# A nanobody against a Porphyromonas DUF4248 protein

The starting design was a nanobody that had no reliably predicted position on its target, a DUF4248 domain-containing protein from Porphyromonas. Every structure and outcome here reflects how a computer model saw the interface, and none was measured in a laboratory.

Target sequence: MSELQFFKMVSPKGVRDTGVIPDKLPPLPEVLARNQGVKSTACLYFPDISPKSASRALRREIAGYPKLRTALEEVNWHPRKRSFTTLQLQLIVHYMGQPL

Starting nanobody: QVQLQESGGGLVQPGGSLRLSCTASESSFRIFTAGWYRQISGKERELVARIMVTRGRTDYSDSVKGRFTITRDNTKNTVYLQMNSLKRGDTAVYYCNALIFSSSSVGDIWGQGTQVTVSS

Computed backbone of the complex, before any changes:
Amino acid sequence: MSELQFFKMVSPKGVRDTGVIPDKLPPLPEVLARNQGVKSTACLYFPDISPKSASRALRREIAGYPKLRTALEEVNWHPRKRSFTTLQLQLIVHYMGQPL
Amino acid sequence: QVQLQESGGGLVQPGGSLRLSCTASESSFRIFTAGWYRQISGKERELVARIMVTRGRTDYSDSVKGRFTITRDNTKNTVYLQMNSLKRGDTAVYYCNALIFSSSSVGDIWGQGTQVTVSS
Repeated sequence: MSELQFFKMVSPKGVRDTGVIPDKLPPLPEVLARNQGVKSTACLYFPDISPKSASRALRREIAGYPKLRTALEEVNWHPRKRSFTTLQLQLIVHYMGQPL
Repeated sequence: QVQLQESGGGLVQPGGSLRLSCTASESSFRIFTAGWYRQISGKERELVARIMVTRGRTDYSDSVKGRFTITRDNTKNTVYLQMNSLKRGDTAVYYCNALIFSSSSVGDIWGQGTQVTVSS
């Protein structure tokens, strides 16, 4: 059991770190399109750890990257969701890059 | 216990350069994603630079773009922040944050911070 200390940075008002939905998004790779669950997506980005740990890592990535987090919030993703829409996954690819 | 060890801070004149380093203390842990944050006195911590899990994808705050470069050396388990053309407004405590892993665990770890002071 580990006591992981997740420290959230609170962005001040007016900071230009907010994410935008780009006019042009990358096409969704087939490997992501096949299963759009958070856990399935996380395993592709963090392949060397358990699926549960990978899911936690992806959620931490989203929470800790304000441009990604705010862009996803604009298209109705929130931390309790267990899957992504195609648009949400395209935003993840845009901000985090291709998996692997 | 695993820790992030930062180094490279100090006093520098405006226009000068510094290189910050952040290393995971245990060789069995690897860094997935890392970032440098700074806290200017009296303000909240803010993101400076981020290097992501996917083959070195990087992002920078607008205030440091073109002056700062974040890199990662996986063989040394180390993340660097090269800080060029430093300005008085860059004076802050700089913190490394990383998502690190081993075969059985994952952790979101912060360094203790290193002071950077830009002053003549």

Residues are numbered sequentially along each chain, without an antibody numbering scheme. All substitutions were in the binder, and each round was compared with the parent sequence, the best design up to that point.

## The CDR3 and CDR2 loops

Round 1 made S102Y in CDR3, where the serine had no definable contacts. The substitution was expected to help greatly, and the variant became the parent sequence. Y102 formed no lasting contact with the target, so the contacts did not explain the gain, though an effect on loop shape was possible.

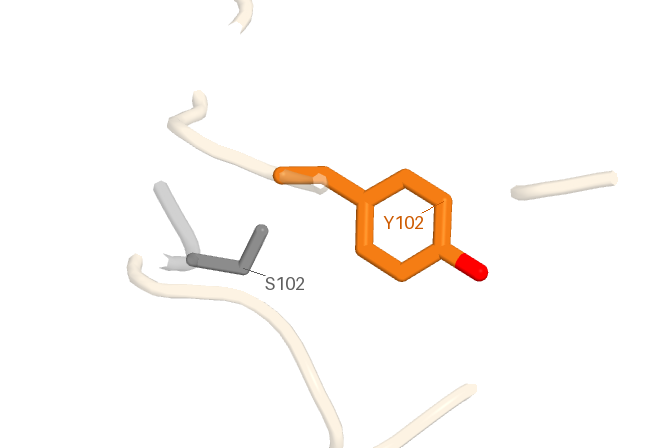
S102Y, with no target residue near enough to draw; close-ups show the old side chain in gray, the new one in orange and target residues in blue. Here and below, any dashes link polar atoms that lie close in one sampled model; a bond that most other predictions lack is treated as absent in the text.

Round 2 combined R57F in CDR2 with S104Y in CDR3. R57 had hydrogen-bonded to the backbone of target H94 and Y95 and rested against Y95 and M96, while the backbone of S104 had bonded to target S53. The pair was expected to make little difference, and the parent sequence stayed. In a shifted pose, F57 still lay against Y95 and M96 without the hydrogen bonds, and Y104 only grazed S53. Those bonds may have been dispensable in this setting.

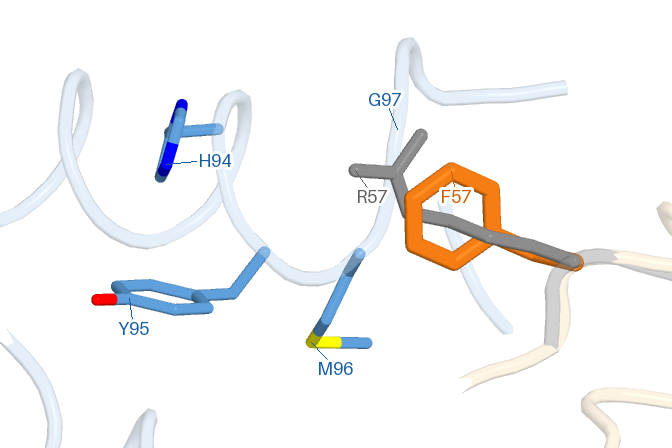
R57F beside target H94, Y95, M96 and G97.

## The target's F46 loop and Y65 patch

Round 3 tried F32Y in CDR1, whose phenylalanine lay on a hydrophobic patch of target F46, I49 and A57. This was expected to hurt and was not kept. Y32 hydrogen-bonded to target D48 but left the patch, and binder R30 lost its bond to the backbone of target P47. The new polar contact apparently did not repay those losses.

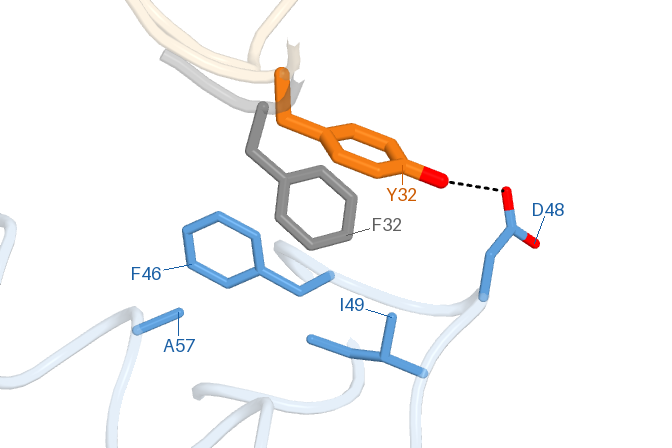
F32Y with target F46, D48, I49 and A57.

In round 4, R30V replaced the CDR1 arginine that bonded to the backbone of target P47. It was expected to hurt badly and was discarded. The binder could no longer be placed reliably. A short valine side chain cannot donate a hydrogen bond, which suggested that the arginine helped fix CDR1 against this loop.

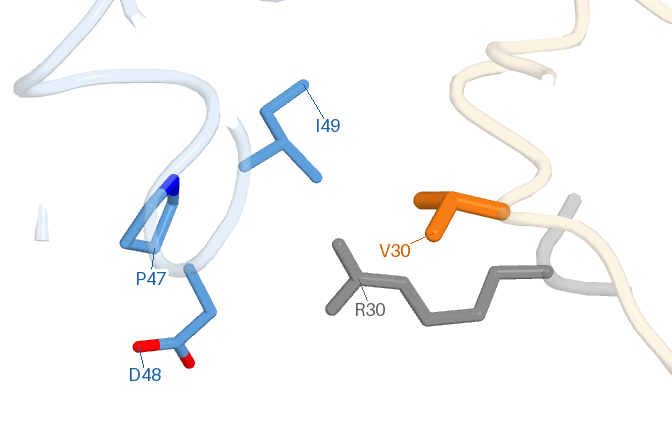
R30V, overlaid on the earlier design's pose, near target P47, D48 and I49.

Round 5 paired V53T and D59P in CDR2. V53 had only brushed target Y45 and F46, whereas D59 had lain against target Y65 and K67, with a hydrogen bond to the tyrosine and a salt bridge to the lysine. The pair was expected to hurt severely and was dropped. Again the pose became uncertain. Proline removes the charge and restricts the backbone, making it a plausible cause, but V53T could also have contributed.

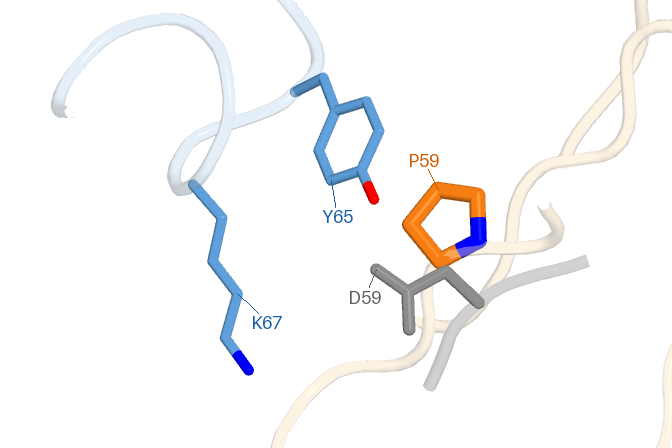
D59P beside target Y65 and K67.

## CDR3 and CDR1 along the S53 helix

Round 6 introduced S103R at a CDR3 position that had no persistent contact with the target. Expected to help, it was carried into the parent sequence. The arginine found no stable partner either, leaving the improvement without an explanation in the contacts.

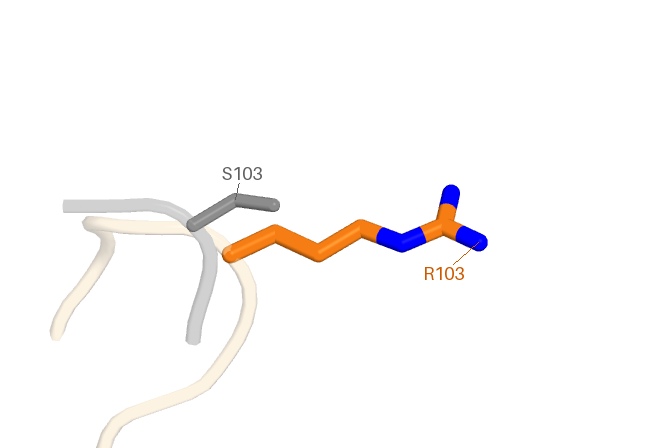
S103R, with no target residue close enough to be shown.

Round 7 returned to F32Y on this new background, where F32 still touched target F46, I49 and A57. This time it was expected to hurt greatly, and it was rejected. Y32 retained only F46. Binder R30 gained a salt bridge to target D48, but binder R57 slipped off target Y95. The hydroxyl may again have kept the ring from seating on the hydrophobic patch.

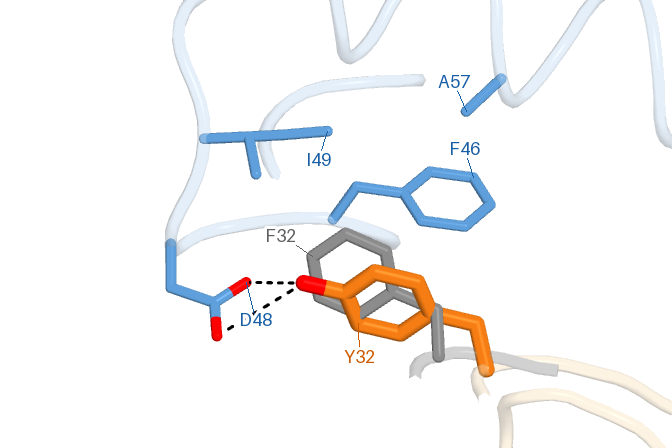
F32Y on the S103R background, with target F46, D48, I49 and A57.

Round 8 put F32Q at the same site over target F46, I49 and A57. The glutamine was expected to hurt and was left behind. It held no lasting contact, and the pose moved: binder F101 reached target F46, while binder V106 lost its backbone bond to target R56. A flexible amide was probably a poor substitute for a flat, nonpolar ring.

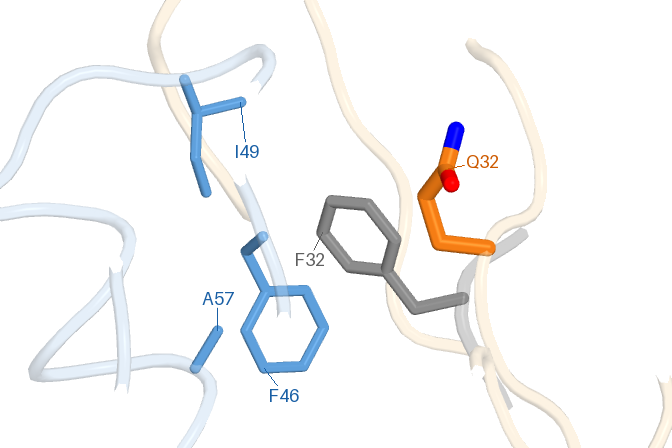
F32Q near target F46, I49 and A57.

Round 9 brought together T33S in CDR1 and S104D in CDR3. T33 had touched and hydrogen-bonded to target E61, and S104 had only skimmed target S53. Together they were expected to help, and both entered the parent sequence. S33 preserved the bond to E61, while D104 bonded to target S50 and S53. A carboxylate is a good acceptor for serine hydroxyls, which offered a likely reason, although neither substitution was tested alone.

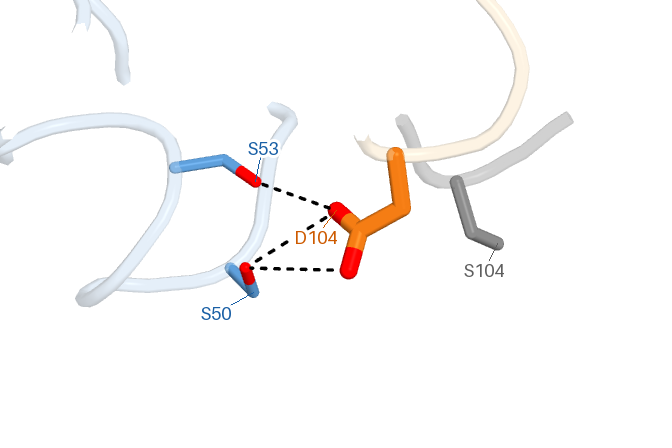
S104D with target S50 and S53.

## From the central helix to Y65 and K67

Round 10 made V106M and G107L in CDR3. V106 had nestled against target S53, R56 and A57, with a backbone bond to R56, and G107 had lightly touched target F7. The pair was expected to hurt substantially and was not retained. M106 kept only A57, L107 found no regular partner, and binder D104 lost its bond to target S50. The added bulk may have displaced the loop from the helix.

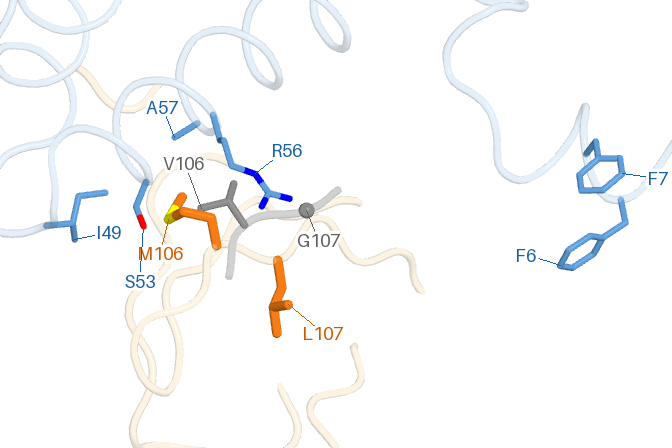
V106M and G107L among target F6, F7, I49, S53, R56 and A57.

Round 11 combined D59T with G107N, altering the aspartate that engaged target Y65 and K67 and the glycine at the edge of target F7. These were expected to hurt greatly, so the parent sequence stood. T59 held on to Y65 but lost K67, and N107 just reached target R60. The pose shifted, breaking the salt bridge between binder E46 and target R16. Loss of either the charge or the glycine's flexibility could have been responsible.

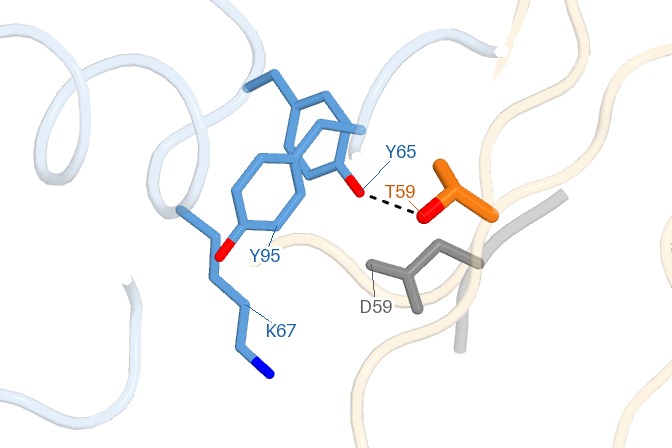
D59T with target Y65, K67 and Y95.

Round 12 joined F32Y to F101V in CDR3. F32 had covered target F46, I49 and A57, and F101 had also leaned on I49. The combination was expected to help and became the parent sequence. Y32 now lay against target F46, D48 and I49 while hydrogen-bonding to D48, which also formed a salt bridge with binder R30. V101 scarcely reached I49.

Removing the neighboring ring may have given tyrosine room to make its polar and hydrophobic contacts at once. However, F101V was never tried alone, and T33S and S104D had arrived since the earlier F32Y rounds, so the cause of the reversal remained open.

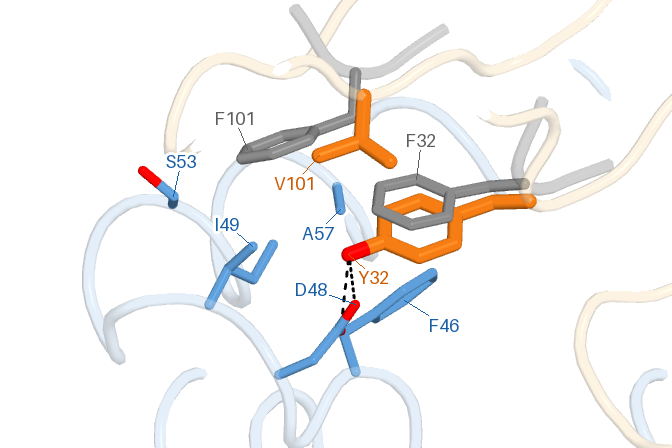
F32Y and F101V with target F46, D48, I49, S53 and A57.

Round 13 tested D59E, lengthening the acid that met target Y65 and K67 by one carbon. It was expected to hurt and was set aside. E59 reproduced the aspartate's contacts, but the framework lost some of its own: binder E46 with target R16, binder L47 with target Y65, and the backbone of binder Y60 with target K67. The longer side chain probably altered the spacing between the proteins.

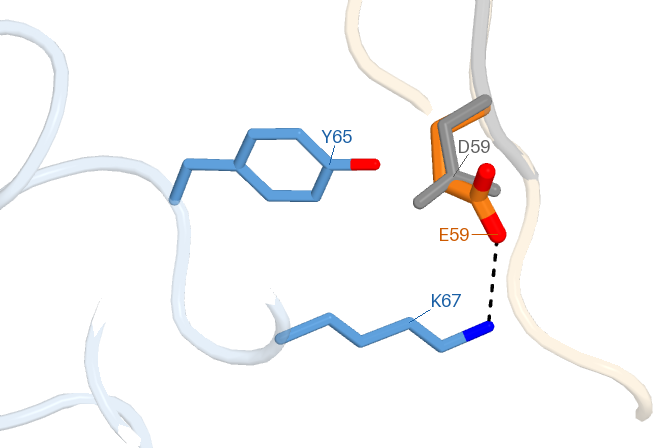
D59E beside target Y65 and K67.

Round 14 made D59N and V106I. The aspartate had its usual hold on target Y65 and K67, and the valine sat against target R56 and A57. This variant was expected to hurt badly and went no further. N59 touched Y65 without a hydrogen bond or salt bridge. In a changed pose, I106 met target I49, S53 and A57 but left R56. Neutralizing position 59 plausibly mattered, though its effect could not be separated from that of the larger isoleucine.

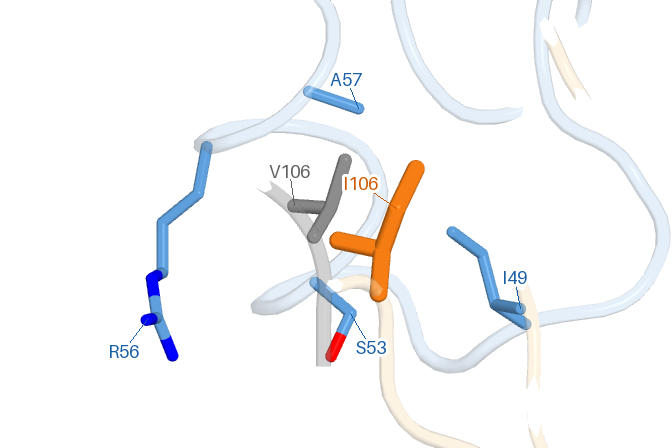
V106I among target I49, S53, R56 and A57.

Round 15 changed that valine alone with V106Q, at its seat on target R56 and A57. The substitution was expected to hurt greatly and was rejected. Q106 touched target S53 and R56 but not A57, and as the binder shifted, its Y32 no longer lay against target D48 and I49. Together with the methionine and isoleucine variants, this suggested a site suited to a compact nonpolar side chain.

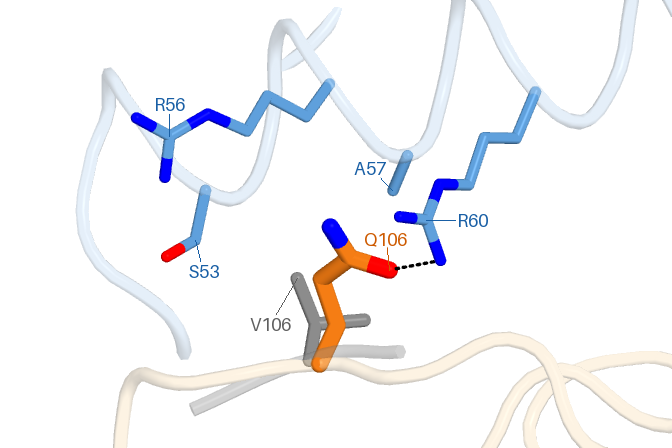
V106Q near target S53, R56, A57 and R60, with the earlier binder overlaid on the new pose.

## The D48 loop and the flanking contacts

Round 16 paired R30K with Y32N. R30 had formed a salt bridge with target D48, and Y32 had bonded to D48 while covering target F46 and I49. Expected to hurt severely, the pair was discarded. K30 made no consistent contact, N32 only brushed F46, and the altered pose cost binder D108 its salt bridge with target R60. Keeping a positive charge and a polar group was apparently insufficient without the original side-chain shapes.

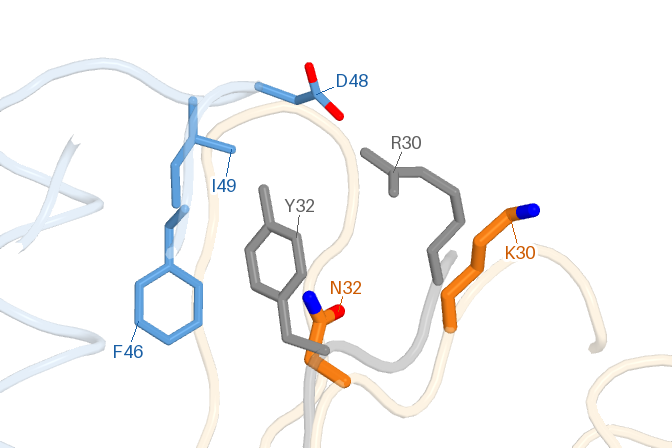
Y32N and R30K with target F46, D48 and I49.

Round 17 made V53W and D59M in CDR2, where V53 now rested on target F46 and D59 engaged target Y65 and K67. The two were expected to hurt greatly and were not adopted. W53 had no stable contact, and M59 touched Y65 and K67 without polar bonds. The binder moved, and its R30 and Y32 both released target D48. Excess bulk at 53, lost charge at 59, or both may have unseated it.

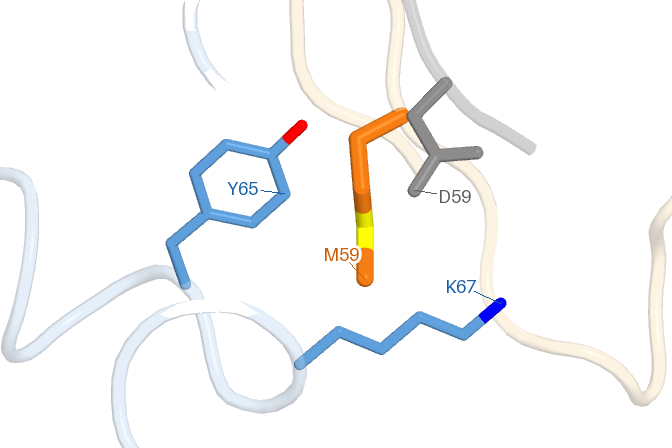
D59M beside target Y65 and K67.

Round 18 combined R57H with D108S in CDR3. R57 had bonded to the backbone of target H94 and lain along M96 and G97, while D108 had formed a salt bridge with target R60. They were expected to hurt, leaving the parent sequence in place. H57 kept M96 and G97 and bonded to the backbone of target Y95, but S108 only grazed R60. The pose shifted, and binder Y32 lost target D48. The missing salt bridge was a plausible cause, though it was not isolated.

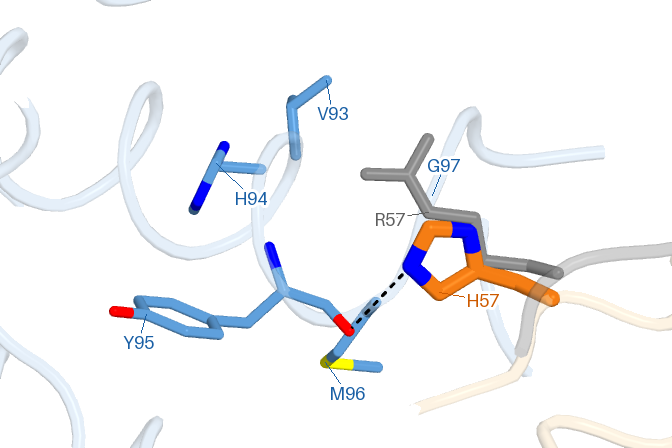
R57H with target V93, H94, Y95, M96 and G97.

Round 19 tried Y32I, replacing the ring that spanned target F46, D48 and I49 and hydrogen-bonded to D48. It was expected to hurt badly and was dropped. I32 touched only F46, and the salt bridges from binder R30 to target D48 and from binder E46 to target R16 disappeared. Hydrophobicity alone seemed inadequate without the tyrosine's reach and hydroxyl.

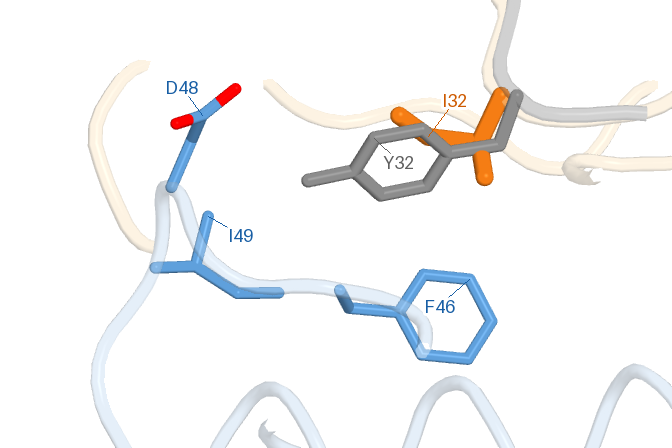
Y32I with target F46, D48 and I49.

## The assembled interface

The best design came from round 12 and carried F32Y, T33S, F101V, S102Y, S103R and S104D. It had a confidently modelled interface and was expected to be a large improvement on the start.

Final nanobody: QVQLQESGGGLVQPGGSLRLSCTASESSFRIYSAGWYRQISGKERELVARIMVTRGRTDYSDSVKGRFTITRDNTKNTVYLQMNSLKRGDTAVYYCNALIVYRDSVGDIWGQGTQVTVSS

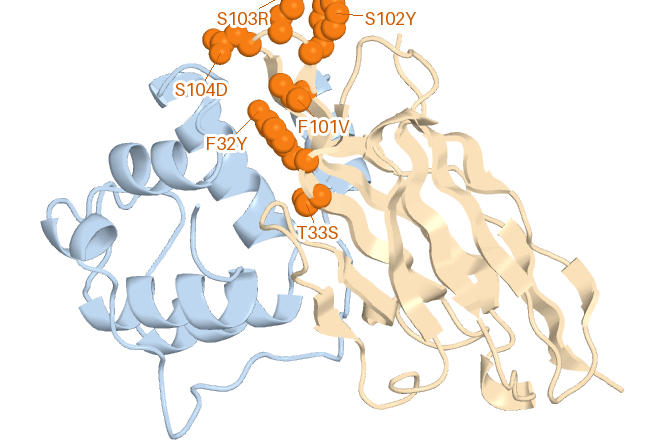
The final complex, with the target in pale blue, the binder in pale orange and side chains that differ from the start as orange spheres.

At the target's F46, D48 and I49, the predictions favored an aromatic ring at binder position 32 with arginine at 30. Tyrosine was preferred to phenylalanine only in a background that included V101, and glutamine and isoleucine were both disfavored. At target Y65 and K67 they favored aspartate at binder 59: every variant replacing it fared worse, even the glutamate that kept its charge.

Along the target's central helix, the favored design offered a compact valine at 106 to R56 and A57, an aspartate at 104 to S53 and nearby S50, and another at 108 to R60. Binder S33 and R50 engaged target E61, and binder R57 lay along target M96 and G97. Support for the aspartates and S33 came only from paired substitutions, while Y102 and R103 were favored without any lasting target contact.

Above all, the predictions favored a precise fit. They argued against enlarging binder positions 106 and 107, removing the charge at 30 or 59, and accepting a new local contact at the cost of established ones elsewhere.